Interviewer: The target is UPF0235 protein ATL17_2809 from Maritalea: MAETELKAWRETRAGLLLFLKVTPNASRDEIGDIVADADGQGQLVVRVRAVPEKGKANKAVVKLLAKQLGCRASAIEVLKGETSRQKQVCIADLTEHELKALLI

The starting minibinder is: SFARIRRMLNIALNQLRKGLSYEQIMEFFRGYESEREARLRGLREYLREREPGMSPEQREVARLALEVFQQ

Computed backbone of the complex, before any changes:
């Protein structure tokens, strides 16, 4: 019986597509654990201090990821969920090895 | 470009700040084994240009990377 790993990402030609569950109005900006949504899809919890106003939480998420990865914000694009707490972002040239290492 | 070197070093820096051991951090760098020579060349060029502005922690993770890639 194969053990199924809960993943919050998918590989693409351009890099990694990340599935995020964003918690605004948090006490601090941080990358949290991976949790499952109702369909069993892994979601990487991301907490930001920013208010849940359109655009502000997105900017805070992009800024946090860029800081943690040491890359420019332009390497990170919000593809889906601009007005939703469940977001999808693509990070250019990011590998699974690198993402897993960041999340340890 | 330096983008991949910078990312690699930043991930290792995050591990160092979380308290991972030097062996755990070196194991992360070993994940670039198939590109070791290219990573060593890029890292040497990056350090030549950027080392004067690096913090002690940034220098330490770079030292660990050099140790792995030079073997």
């Amino acid at each position: 019986m194969a053990e199924t790993e809960l993943k919050a990402w998918r590989e693409t030609r351009a890099g990694l597509l990340l599935f995020l569950k964003v918690t605004p109005n948090a006490s601090r900006d941080e990358i949290g654990d991976i949790v499952a949504d109702a369909d069993g899809q892994g979601q990487l919890v991301v907490r930001v201090r920013a208010v849940p106003e359109k655009g502000k939480a997105n900017k805070a998420v992009v800024k946090l990821l860029a800081k943690q990865l040491g890359c420019r914000a332009s390497a990170i694009e919000v593809l889906k969920g601009e007005t939703s707490r469940q977001k999808q972002v693509c990070i250019a040239d990011l590998t699974e090895h690198e993402l897993k290492a960041l999340l340890i | 470009s330096f983008a991949r070197i910078r990312r690699m070093l930043n991930i290792a820096l995050n591990q160092l700040r979380k308290g991972l051991s030097y062996e755990q951090i070196m194991e992360f760098f070993r994940g670039y084994e198939s590109e070791r020579e290219a990573r060593l060349r890029g890292l040497r060029e990056y350090l030549r240009e950027r080392e004067p502005g690096m913090s002690p922690e940034q220098r330490e993770v770079a030292r660990l990377a050099l140790e792995v890639f030079q073997q």

Designer: Every structure and binding effect here comes from computation, not measurement.

Interviewer: Binder F28, in helix 2, rests against target H97 and A101. What does F to W at position 28 do?

Designer: The variant underperforms in silico. W28 adds a hydrogen bond to target H97 and touches E98, but binder N10, I11 and N14 lose contacts. The larger ring may displace helix 1.

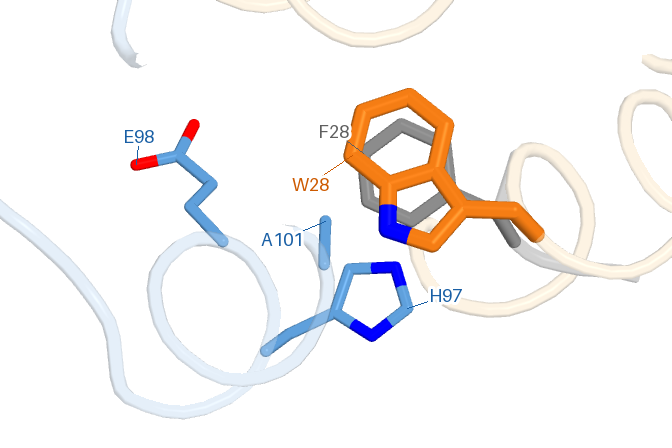
F to W at position 28, with the old side chain gray, the new orange, and target H97, E98 and A101 blue. These views use one predicted model apiece and draw its polar contacts as dashes; only those that persist from model to model count as bonds in the text.

Interviewer: Binder R7, in helix 1, hydrogen-bonds to the backbone of target A92 and D93 and forms a salt bridge with E98. What about R to M at position 7?

Designer: Binding is far less likely, by the model, and no reliable pose emerges. Methionine may give up those bonds without fitting well enough to compensate.

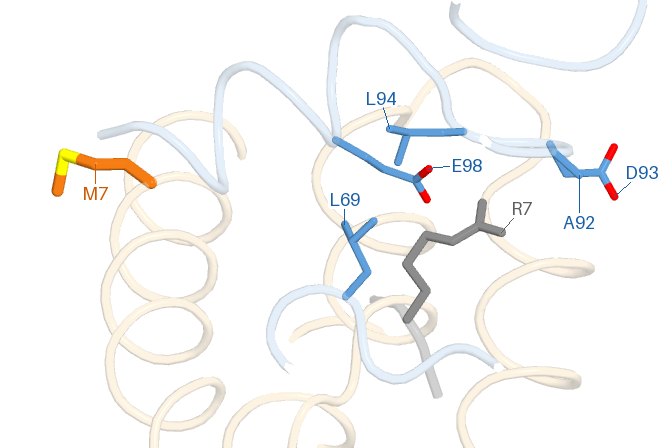
R to M at position 7, overlaid on the parent's pose beside target A92, D93 and E98.

Interviewer: At those same sites, how about R to I at position 7 with F to Y at position 28?

Designer: This outperforms in silico and becomes the parent sequence. I7 lies against target C71, D93 and E98, Y28 keeps phenylalanine's contacts, and binder R39 now pairs with target E98. That bridge may replace R7's, but neither edit can be credited alone.

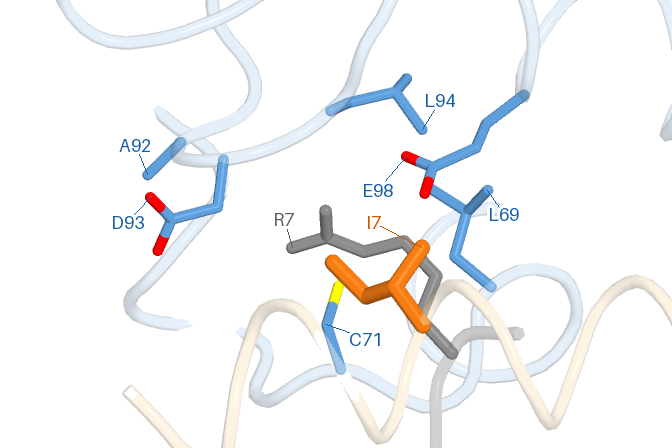
R to I at position 7, near target C71, D93 and E98.

Interviewer: Binder N10 bonds to target Q68's backbone and touches L69 and G70, while binder Y22 has no lasting target contact. What of N to A at position 10 with Y to D at position 22?

Designer: Predicted binding is much weaker, with no dependable placement. Alanine cannot make a side-chain hydrogen bond, and aspartate might destabilize helix 2.

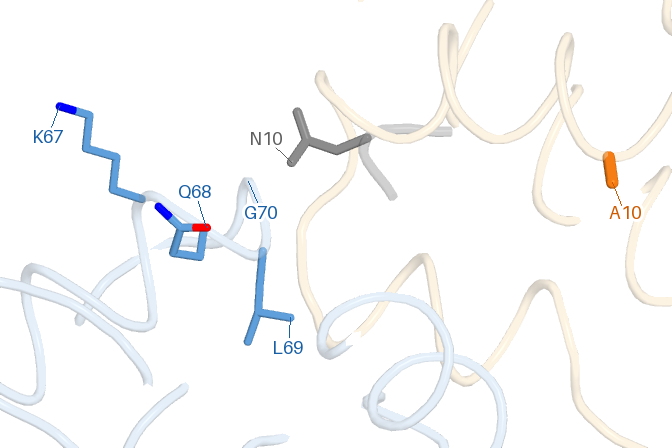
N to A at position 10, overlaid on the parent's pose beside target Q68, L69 and G70.

Interviewer: Binder Q15 only grazes target A101 and I104. And Q to M at position 15?

Designer: It is predicted to bind more tightly and is carried forward. M15 makes the same faint contacts, so they don't explain the gain, though methionine may suit these nonpolar neighbours.

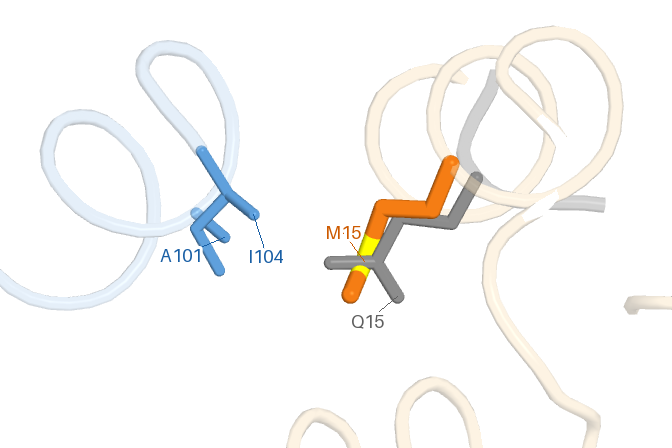
Q to M at position 15, near target A101 and I104.

Interviewer: Binder M15 brushes those residues, and Y28 covers target H97, E98 and A101. What about M to S at position 15 with Y to L at position 28?

Designer: That pair underperforms badly in silico, leaving the pose uncertain. Both side chains shrink, perhaps leaving too little surface against the target's helix.

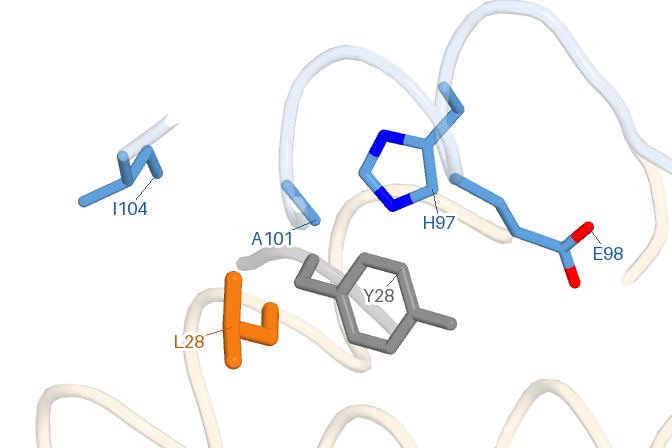
Y to L at position 28, near target H97, E98 and A101.

Interviewer: Binder I11 nestles against target E98, A101 and L102, and binder R39 pairs with E98. How do I to T at position 11 and R to W at position 39 fare?

Designer: By the model, the variant is far less likely to bind and has no clear pose. It plausibly sacrifices both nonpolar packing and a salt bridge.

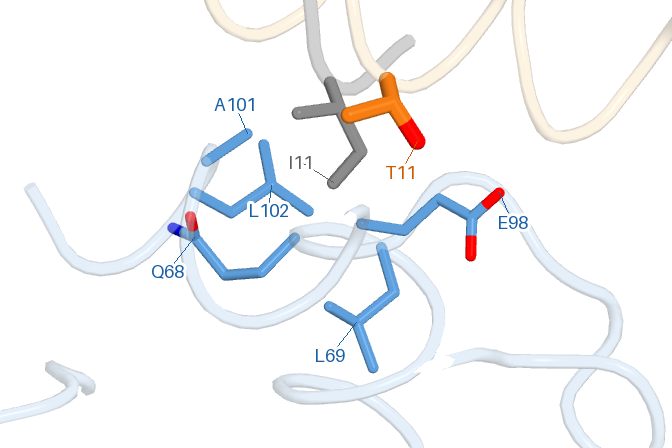
I to T at position 11, near target E98, A101 and L102.

Interviewer: Binder A3 skims target D93, while I7 meets target C71, D93 and E98. What follows A to Y at position 3 with I to W at position 7?

Designer: Much weaker predicted binding, without a trustworthy pose. Two bulky rings may crowd the target loop around D93.

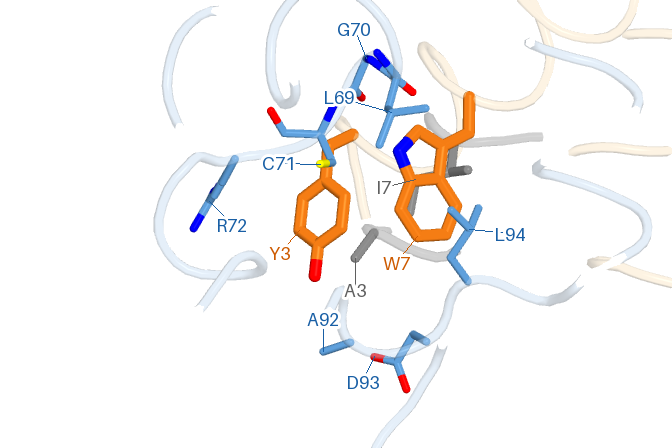
A to Y at position 3 and I to W at position 7, near target C71 and D93.

Interviewer: Suppose that same isoleucine reverts alone, I to R at position 7?

Designer: It underperforms in silico. R7 regains its bonds to the backbone of target A92 and D93, but binder I11 loses target L102, and binder R39 loses its salt bridge. Those costs may outweigh the bonds here.

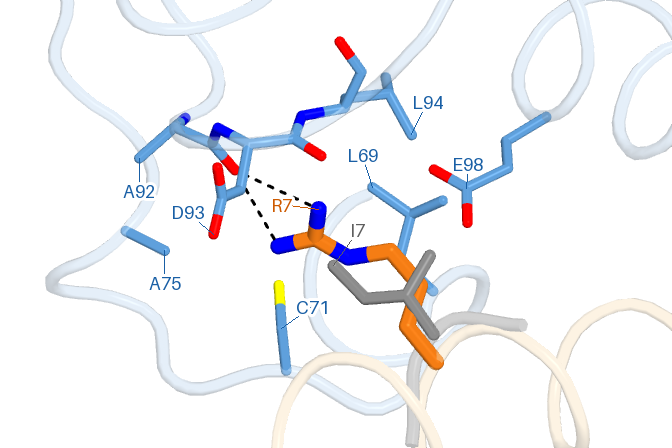
I to R at position 7, near target A92, D93 and L94.

Interviewer: Binder Y32 leans on target H97 and hydrogen-bonds to E98, whereas binder M15 hardly reaches the target. What about M to L at position 15 with Y to M at position 32?

Designer: The model finds binding far less likely and cannot place the binder reliably. Losing tyrosine's ring and hydroxyl is a plausible cause, although leucine may contribute.

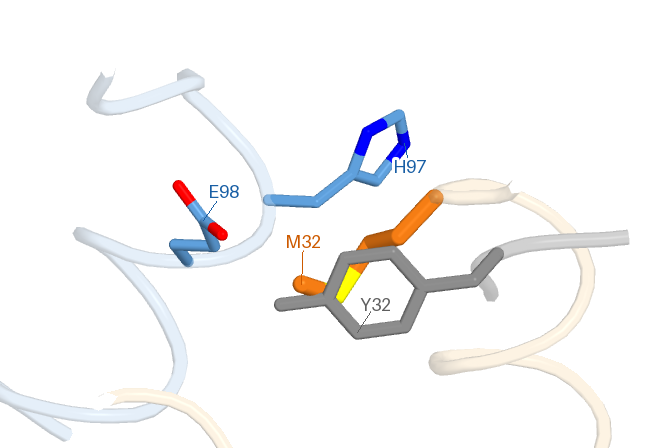
Y to M at position 32, near target H97 and E98.

Interviewer: Binder R4 forms a salt bridge with target D93, and I11 sits against target A101 and L102. What do R to Q at position 4 and I to Q at position 11 do?

Designer: Together they greatly weaken predicted binding, and the pose is unresolved. The likely costs are a missing charge pair and a polar amide facing a nonpolar patch.

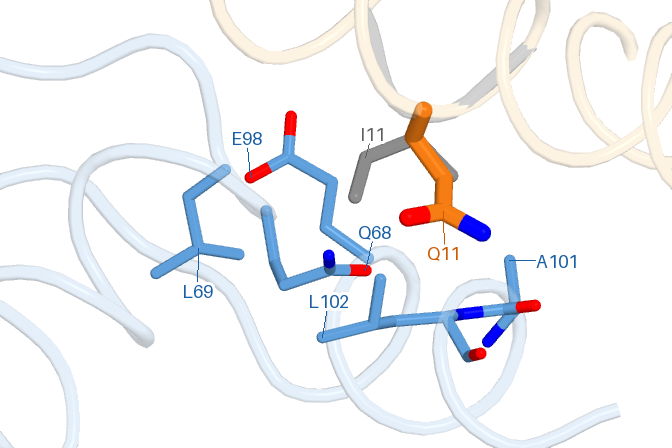
I to Q at position 11, overlaid on the parent's pose beside target L69, A101 and L102.

Interviewer: Binder R6 lies near the like-charged target R72, and binder N14 bonds to target Q68's backbone. How about R to I at position 6 with N to H at position 14?

Designer: This variant underperforms heavily in silico, with no convincing pose. Histidine may fit poorly, or isoleucine may disturb the binder, outweighing any relief from repulsion.

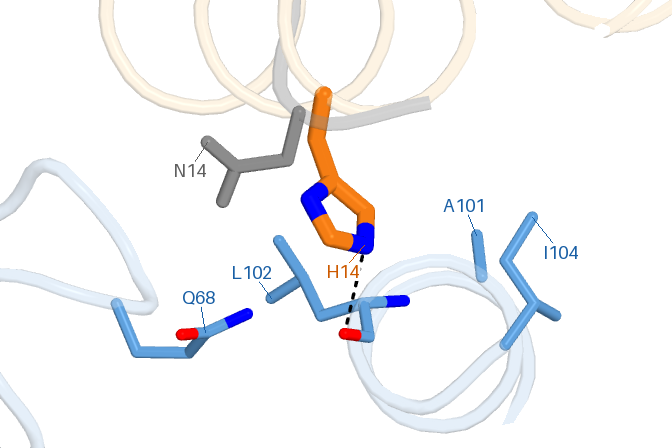
N to H at position 14, near target Q68 and L102.

Interviewer: Binder I7 still touches target C71, D93 and E98, and N14 still bonds to target Q68. What about I to R at position 7 with N to V at position 14?

Designer: It is more likely to bind, by the model, and becomes the parent sequence. R7 forms salt bridges with target D93 and E98, while V14 fits against target Q68 and L102. Since arginine alone underperforms, valine appears to make the difference, probably through nonpolar packing.

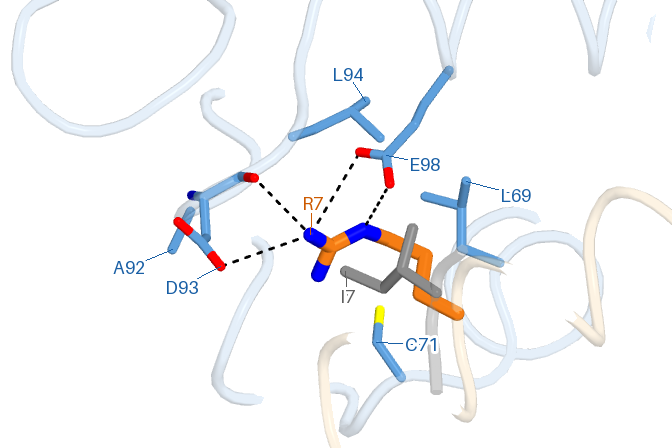
I to R at position 7, near target D93, L94 and E98.

Interviewer: Binder Y28 rests on target H97 and A101. And Y to F at position 28?

Designer: Predicted binding is far weaker. F28 keeps those contacts and adds target E98, but binder I11 loses target L102. The hydroxyl seems to matter, though the contacts don't show why.

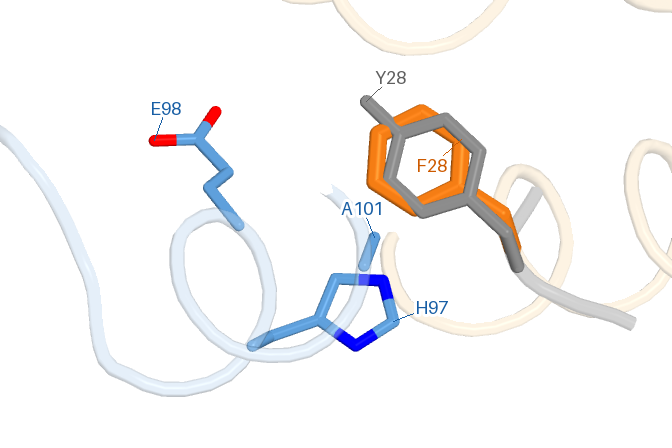
Y to F at position 28, near target H97, E98 and A101.

Interviewer: Binder R6 just reaches target G70, and R7 bridges target D93 and E98. What of R to N at position 6 with R to H at position 7?

Designer: The variant is much less likely to bind, by the model. N6 still skims target G70. H7 hydrogen-bonds to target L69's backbone and E98, but the salt bridges from binder positions 4 and 7 vanish, as do N10's hydrogen bonds. Shorter, mostly neutral histidine probably cannot span both acids.

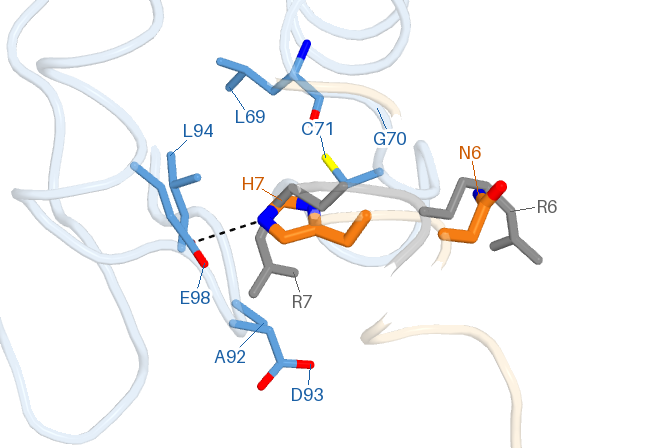
R to N at position 6 and R to H at position 7, near target G70, D93 and E98.

Interviewer: Binder R4 pairs with target D93, and Y32 contacts target H97 and E98. What about R to A at position 4 with Y to V at position 32?

Designer: In silico, it underperforms by a wide margin. Neither new residue keeps a steady target contact, and binder R7 loses its bridge to target D93. Both replacements are probably too short.

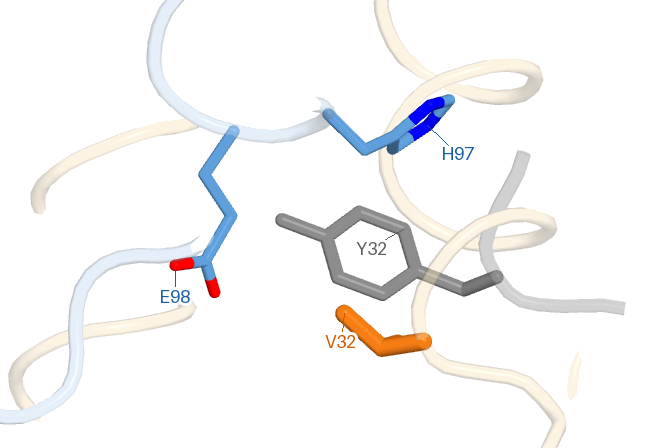
Y to V at position 32, near target H97 and E98.

Interviewer: Which design comes out best?

Designer: The one carrying V14, M15 and Y28, with R7 restored. It has a confident pose and is predicted to bind far more tightly than the start: SFARIRRMLNIALVMLRKGLSYEQIMEYFRGYESEREARLRGLREYLREREPGMSPEQREVARLALEVFQQ

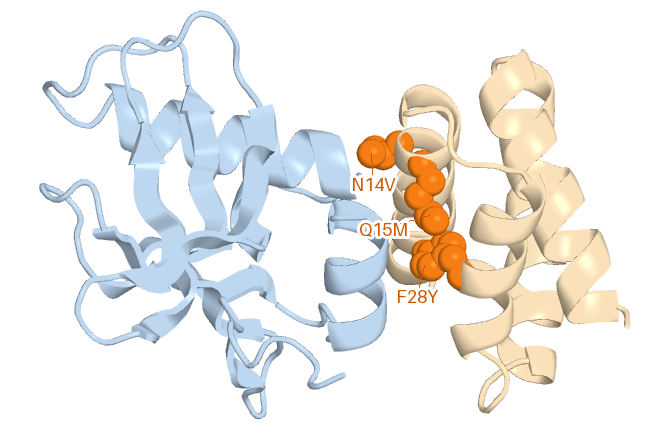
The final complex, with the target pale blue, the binder pale orange and side chains that differ from the start as orange spheres.

Interviewer: What does this target want from a binder?

Designer: The predictions favor compact nonpolar side chains, binder I11 and V14, over the patch formed by target L69, A101 and L102, with binder M15 nearby. They favor arginines at binder positions 4 and 7 facing acidic target D93 and E98, although isoleucine does better at 7 while 14 is asparagine. Tyrosines are preferred at binder positions 28 and 32, beside target H97. Around this core, binder N10 and K18 hydrogen-bond to the target's backbone and L20 touches target I104, though K18 and L20 are never varied.

The predictions disfavor methionine at 7 and phenylalanine or tryptophan at 28. Less certainly, because the edits come in pairs, they also argue against rings at 7, polar residues at 11, and shorter side chains at 4, 10, 28 and 32.